# Mutating a minibinder against a bacterial AbiEii/AbiGii family protein

The target is a bacterial protein of the AbiEii/AbiGii nucleotidyl transferase toxin family, possibly a single domain of it. The site spans several helices and adjoining loops, with charged, aliphatic and aromatic side chains. The binder has 63 residues and three helices. All structures and binding effects described here are computed, not measured.

Target sequence: MNMKTLAEKIETIIKRNIATTRMRDFYDVYILYKLYEEKINIETLKEAIKNTSRKRNSQKDMDDYDEILEDIITDEYLRQNWENYLRDNPYVGDLLFDETINVLSEILNSIYK

Starting binder: DDEEERMKELLKEMEAEKEPLEKFFNSPYGKMVFNSVKKQPAESEFEPVFDFFLAFQLALKNQ

Structure prediction before any mutation:
Amino acid sequence: MNMKTLAEKIETIIKRNIATTRMRDFYDVYILYKLYEEKINIETLKEAIKNTSRKRNSQKDMDDYDEILEDIITDEYLRQNWENYLRDNPYVGDLLFDETINVLSEILNSIYK
Amino acid sequence: DDEEERMKELLKEMEAEKEPLEKFFNSPYGKMVFNSVKKQPAESEFEPVFDFFLAFQLALKNQ
Repeated sequence: MNMKTLAEKIETIIKRNIATTRMRDFYDVYILYKLYEEKINIETLKEAIKNTSRKRNSQKDMDDYDEILEDIITDEYLRQNWENYLRDNPYVGDLLFDETINVLSEILNSIYK
Repeated sequence: DDEEERMKELLKEMEAEKEPLEKFFNSPYGKMVFNSVKKQPAESEFEPVFDFFLAFQLALKNQ
């Protein structure tokens, strides 16, 4: 369950690119990674991401993840949406948008590089 | 279908931790989380329940 859910959230972030409005996906990927860091089997996650991207026809987007994450982290509208998300959801605390992007990069580098 | 199966699996996980989860839900912090996740835009019923359970698991880990 958690690997499939994690894979789907990662794919959604990359596929929607800077058009995403789903700040919860950035939070969920970060928390899932922190909760299950040493239990994440990277080969299992890689397979789940490849299955999801094939099923949803986003394989080309996934191949471009480096460029897409760079576009996401530099987008001022997304940064403002993240600040709004933190304001609206105080239980999230002081998690930085950059931290969520760093986790995504770490995961995808492990799978694609 | 995939979402229904994920919801079933999530509910089984929640039932397995029923007592600490009820304690969390009744706490001031748990109520704050519940109210927050309910207000978030969601594409399905799975998403707020999942986020609530994640917050529970994180709180449990940090004890």

Each candidate is built from, and compared with, the best design so far, called the template.

## R6M and L58V

Binder R6, in helix 1, forms a salt bridge with target E8, and L58, in helix 3, lies against target L35. With R6M and L58V, the candidate comes out ahead in the prediction and becomes the template. M6 rests on target T5 and E8, while V58 reaches both I31 and L35. Added nonpolar contact may outweigh the lost salt bridge, though neither mutation is tested alone.

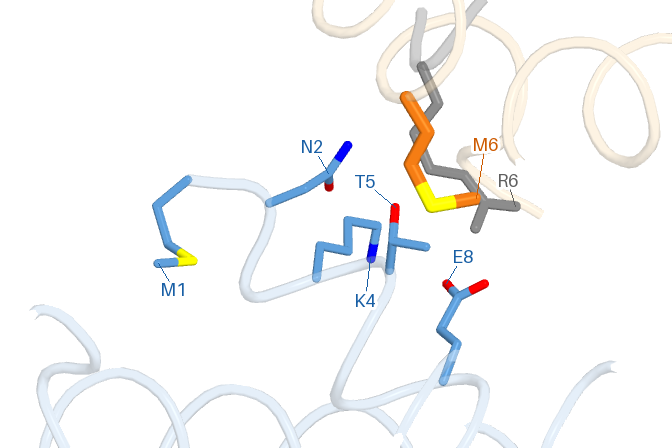
R6M beside target M1, N2, K4, T5 and E8, with the old side chain gray, the new one orange and target residues blue. In every panel, a dashed line is a polar contact in that particular model; the description keeps to bonds found in a majority of the models.

## Y29V and A42P

Binder Y29, in helix 2, grazes target Y91, and loop residue A42 grazes target R24. Together, Y29V and A42P are computed to be highly unfavorable, and no reliable complex emerges. Such light contacts do not explain this, although proline may distort the loop.

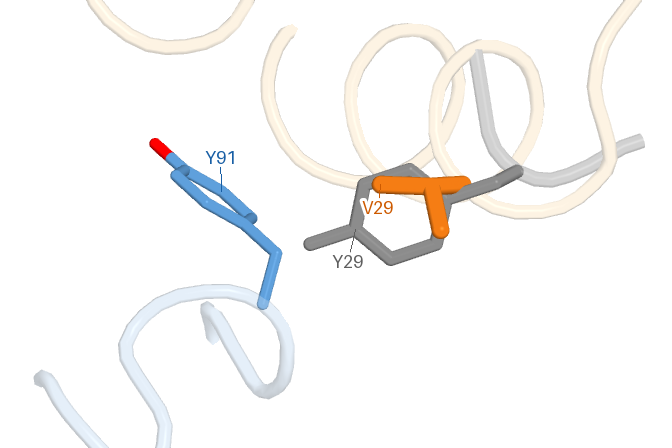
Y29V near target Y91.

## E13L and Q57I

E13L replaces a helix 1 residue that brushes target M1 and N2. Q57I replaces a helix 3 residue that contacts target L35 and hydrogen-bonds to Y36. The candidate is a poorer predicted binder. L13 meets target M1 and I57 keeps L35, but the Y36 bond disappears, as does one from binder K61 to the target backbone. These polar losses may contribute.

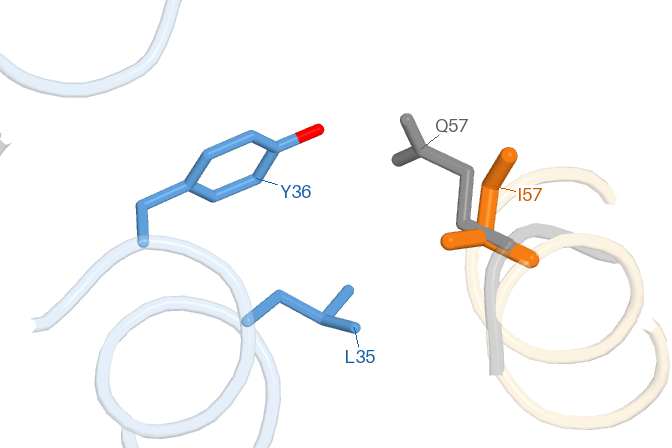
Q57I beside target L35 and Y36.

## N35E and V37I

In helix 2, binder N35 has no persistent target contact, and V37 sits against target Y91. The N35E and V37I pair is computed to be favorable and is carried forward. E35 remains unengaged, and I37 may fit the target's ring more fully. Binder Q57 loses its bond to target Y36 here too, so that bond appears dispensable.

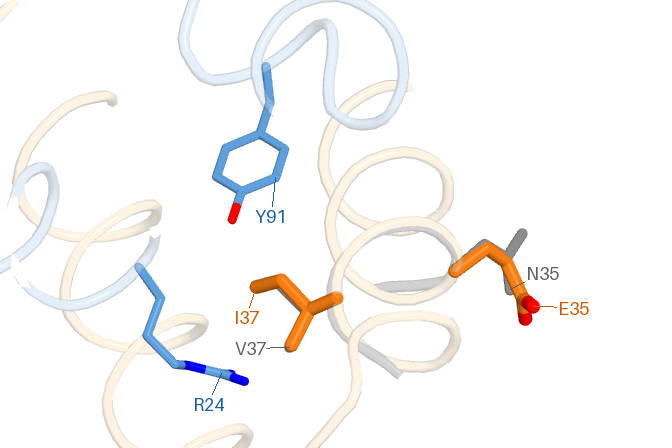
V37I and N35E with target R24 and Y91.

## Q40S and K61I

Binder loop residue Q40 hydrogen-bonds to target R24, N89 and Y91, while K61, in helix 3, leans on target L35. Introducing Q40S and K61I leaves the candidate far behind in the prediction, without a dependable pose. Serine is probably too short to bridge the three partners, although K61I may share the blame.

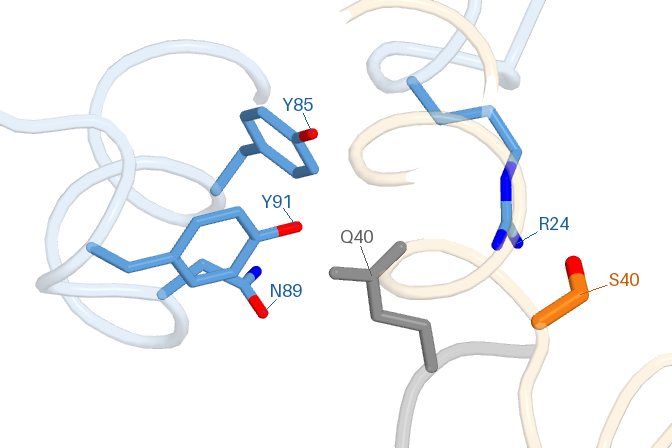
Q40S laid onto the template's pose, with target R24, Y85, N89 and Y91.

## F50Q and A55Q

In helix 3, binder F50 covers target T5, K9, D28 and L32, and A55 abuts target Y91. F50Q with A55Q gives a much poorer predicted binder whose placement is uncertain. Glutamine may be too polar for position 50, too large for position 55, or both.

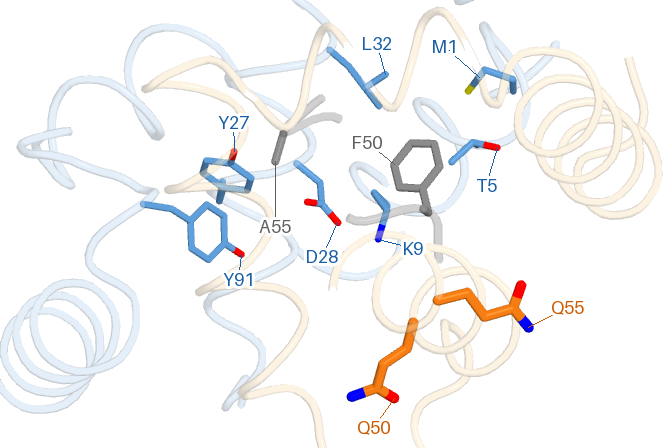
F50Q and A55Q laid onto the template's pose, with target M1, T5, K9, Y27, D28, L32 and Y91.

## I37M and Q40E

I37M alters a side chain resting on target Y91, and Q40E alters the one bonded to target R24, N89 and Y91. The combination is computed to be strongly unfavorable, and its pose is unresolved. Glutamate has glutamine's reach but cannot donate hydrogen bonds, and flexible methionine may support the ring less well.

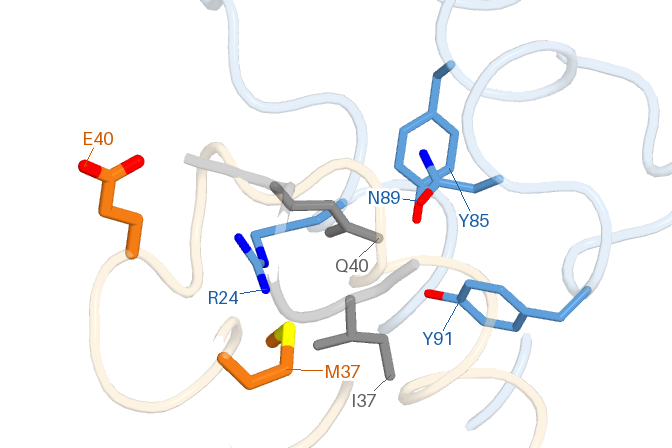
Q40E and I37M laid onto the template's pose, with target R24, Y85, N89 and Y91.

## M32Y and V33Y

Binder M32 and V33, in helix 2, both contact target Y91. With M32Y and V33Y, the design comes out well behind in the prediction. Binder Y32 adds contact with target P90, and binder Y33 hydrogen-bonds to target R24 and D28. However, the pose shifts and helix 1 loses contact with target K4 and T5. The rings seem to fit only by displacing the binder.

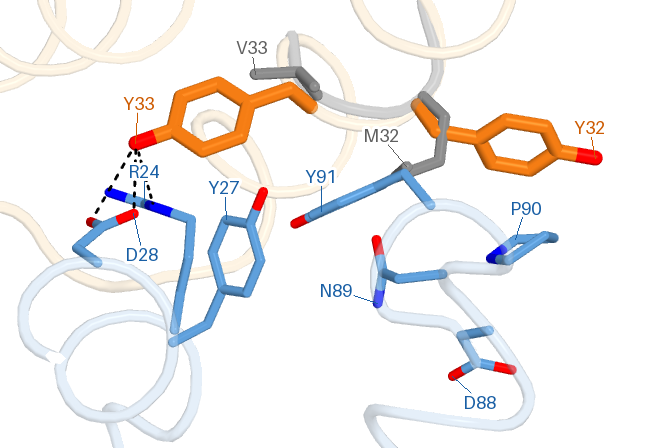
V33Y and M32Y with the old binder laid onto the new pose, near target R24, Y27, D28, D88, N89, P90 and Y91.

## E9M and V33W

Binder E9, in helix 1, hydrogen-bonds to target N2, and V33 contacts target Y91. E9M plus V33W yields a far poorer predicted binder with no trustworthy pose. Tryptophan may crowd the space beside Y91, and methionine cannot replace glutamate's hydrogen bond.

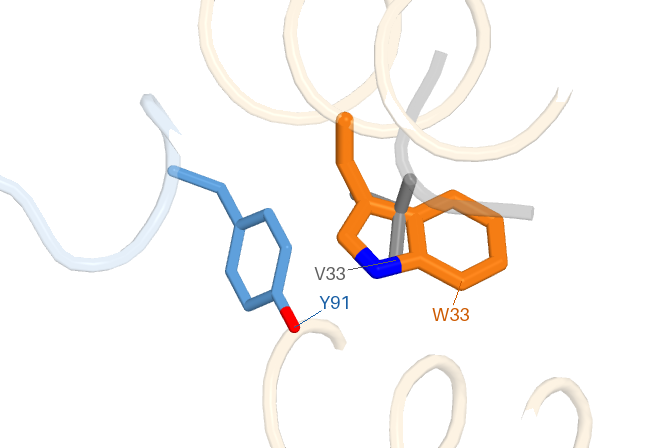
V33W beside target Y91.

## Y29E and F50L

Binder Y29 only skims target Y91, whereas F50 spans target T5, K9, D28 and L32. Y29E and F50L come out about level in the prediction, and the template stays. E29 has no lasting contact, L50 touches the target only lightly, and binder E13 gains a bond to the target M1 backbone. Neither aromatic ring appears essential.

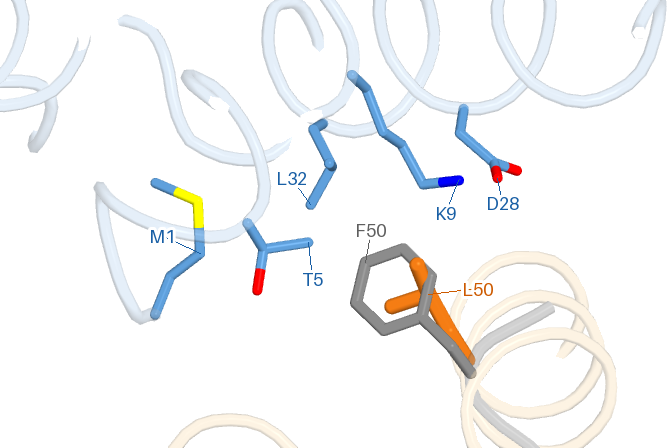
F50L with target M1, T5, K9, D28 and L32.

## M32L and F46L

Binder M32 lies on target Y91, and F46, in helix 3, on target T5. Making M32L and F46L is computed to be unfavorable. Neither leucine holds a stable target contact, suggesting that nonpolar character without sufficient reach is not enough.

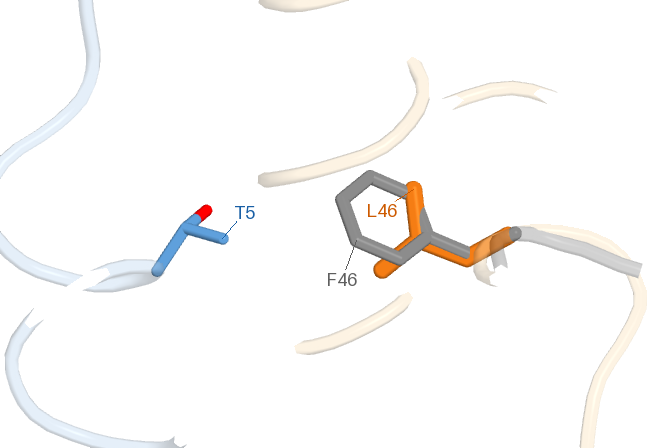
F46L near target T5.

## E47D and F50L

Binder E47, in helix 3, pairs with target R22 and lies against R24, while F50 covers target T5, K9, D28 and L32. The E47D and F50L candidate is a better predicted binder and becomes the template. D47 forms salt bridges with both target K9 and R22, and L50 retains only D28. F50L brought no gain alongside Y29E, which hints that the added salt bridge matters, perhaps with leucine making room for it.

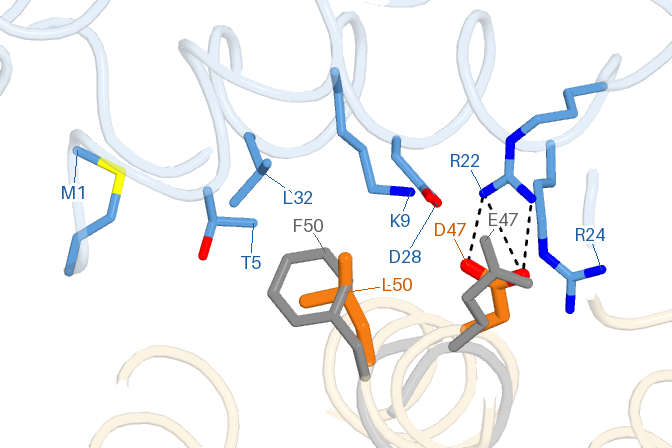
F50L and E47D with target M1, T5, K9, R22, R24, D28 and L32.

## D2A and M32P

Binder D2, in helix 1, forms salt bridges with target K4 and K55, and M32 contacts target Y91. D2A with M32P comes out behind in the prediction. A2 loses the bridges, P32 loses the ring, and binder Q40 no longer bonds to target R24 or Y91. Proline may disturb helix 2, compounding the lost charge pairing.

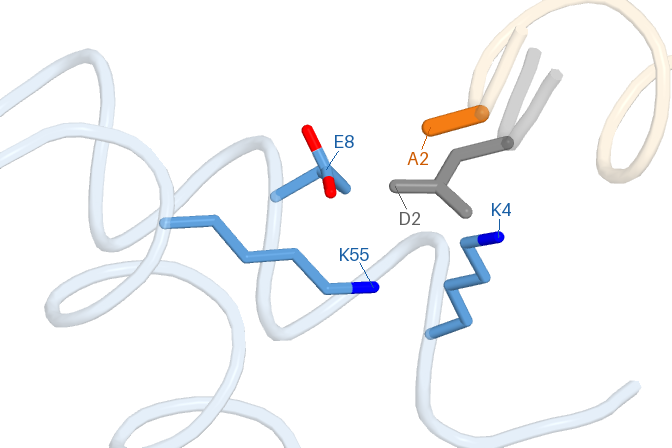
D2A near target K4, E8 and K55.

## V33A and F53I

Binder V33 contacts target Y91, and F53, in helix 3, just reaches target Y36. V33A and F53I are computed to be very unfavorable. A33 still meets the ring, but I53 is disengaged, and binder S36 and Q40 lose hydrogen bonds to target D88, N89 and Y91. The smaller side chains may loosen the packing that aligns these bonds.

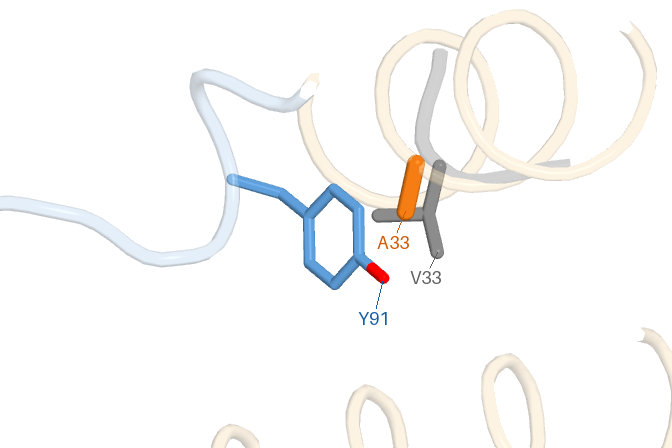
V33A beside target Y91.

## E43A and L54K

Binder loop residue E43 forms salt bridges with target R16 and R22. L54, in helix 3, nestles against target D28, I31 and L32. With E43A and L54K, the candidate is a much poorer predicted binder and has no credible pose. Besides the lost bridges, placing a charge against two aliphatic residues is a plausible cause.

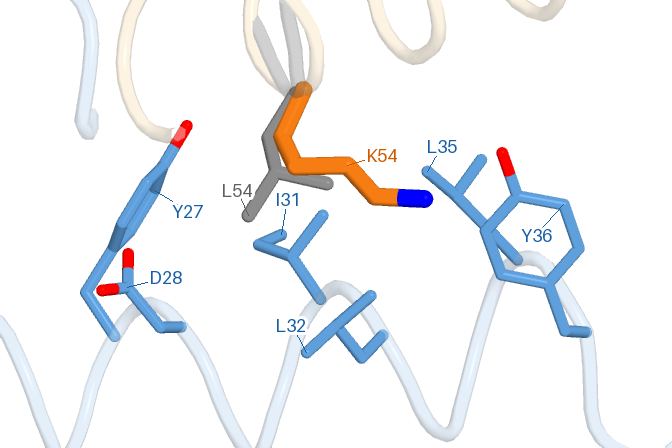
L54K laid onto the template's pose, with target Y27, D28, I31, L32, L35 and Y36.

## I37W and E43M

I37W changes a contact with target Y91, and E43M replaces the partner of target R16 and R22. The pair comes out far behind in the prediction, with its position on the target undetermined. Tryptophan may be too bulky beside Y91, and methionine cannot form salt bridges.

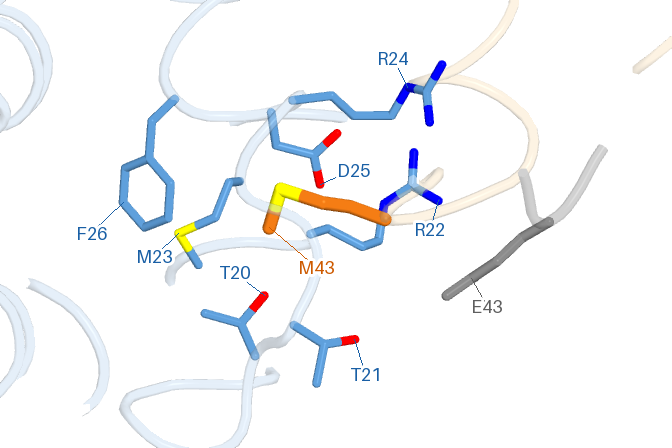
E43M laid onto the template's pose, with target residues T20 through F26.

## E13Q and E43Q

Binder E13 lightly touches target M1, N2 and Y36, and E43 pairs with target R16 and R22. E13Q with E43Q is computed to be roughly neutral, so the template is kept. Q13 keeps the light contacts, while Q43 has no lasting ones. The salt bridges thus seem expendable, making L54K and I37W likelier causes of the preceding two losses.

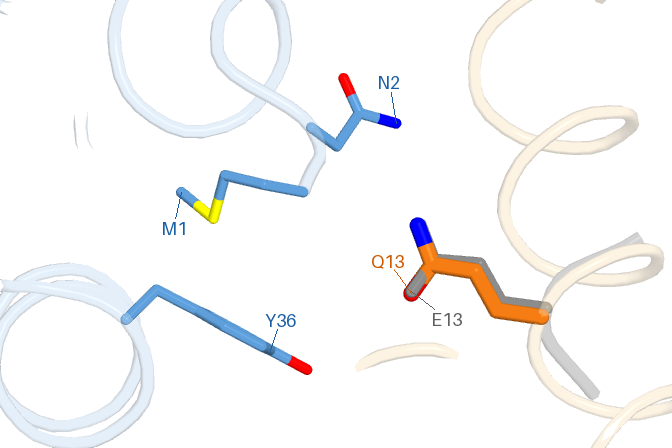
E13Q near target M1, N2 and Y36.

## D47E and L50I

Binder D47 bridges target K9 and R22, and L50 rests on target D28. D47E with L50I produces a far poorer predicted binder. E47 keeps target R22 but loses K9 and lies near the like-charged D25. I50 contacts target M1 instead, and binder F46 leaves target T5. Since glutamate is tolerated in earlier templates, isoleucine's branching probably contributes.

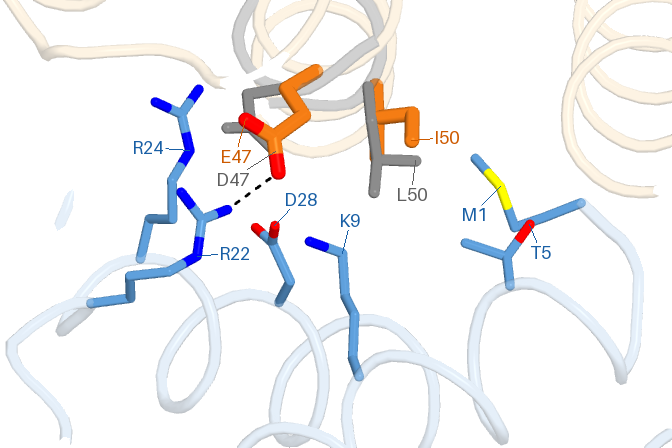
D47E and L50I with target M1, T5, K9, R22, R24 and D28.

## Final design

The best design carries R6M, N35E, V37I, E47D, F50L and L58V. It is a far better predicted binder than the start, with a confidently modelled interface.

Final binder: DDEEEMMKELLKEMEAEKEPLEKFFNSPYGKMVFESIKKQPAESEFDPVLDFFLAFQVALKNQ

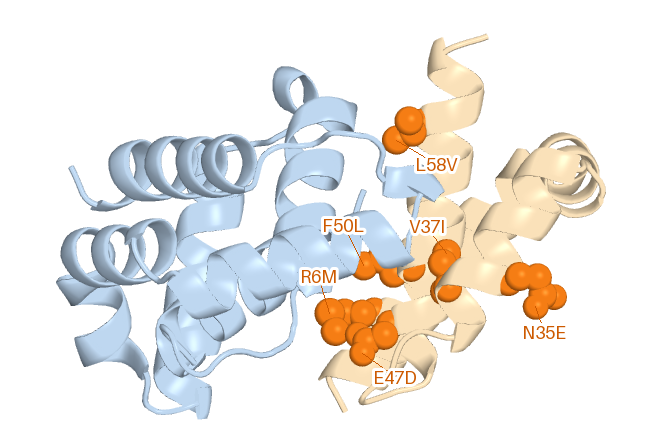
The final complex, with the target pale blue, the binder pale orange and side chains that differ from the start as orange spheres.

## What the predictions favor

Because mutations come in pairs, these preferences are inferences. Around target Y91, the predictions favor closely fitted nonpolar side chains: binder M32, V33, I37 and A55. Binder S36 and Q40 add hydrogen bonds around target N89, with position 40 apparently needing glutamine's length and amide.

Target I31 and L32 suit aliphatic partners, binder L54 and V58, while target T5 suits binder M6 and F46. Leucine or phenylalanine serves at position 50. The target's basic residues are matched by acids: binder D47 for K9 and R22, D51 for R24, and D2 for K4 and K55. The charge on binder E43 appears optional.

The predictions disfavor large aromatics at binder positions 33 and 37, alanine at 33, shorter side chains at 32, replacement of Q40, glutamine at 55, isoleucine at 50 and lysine at 54.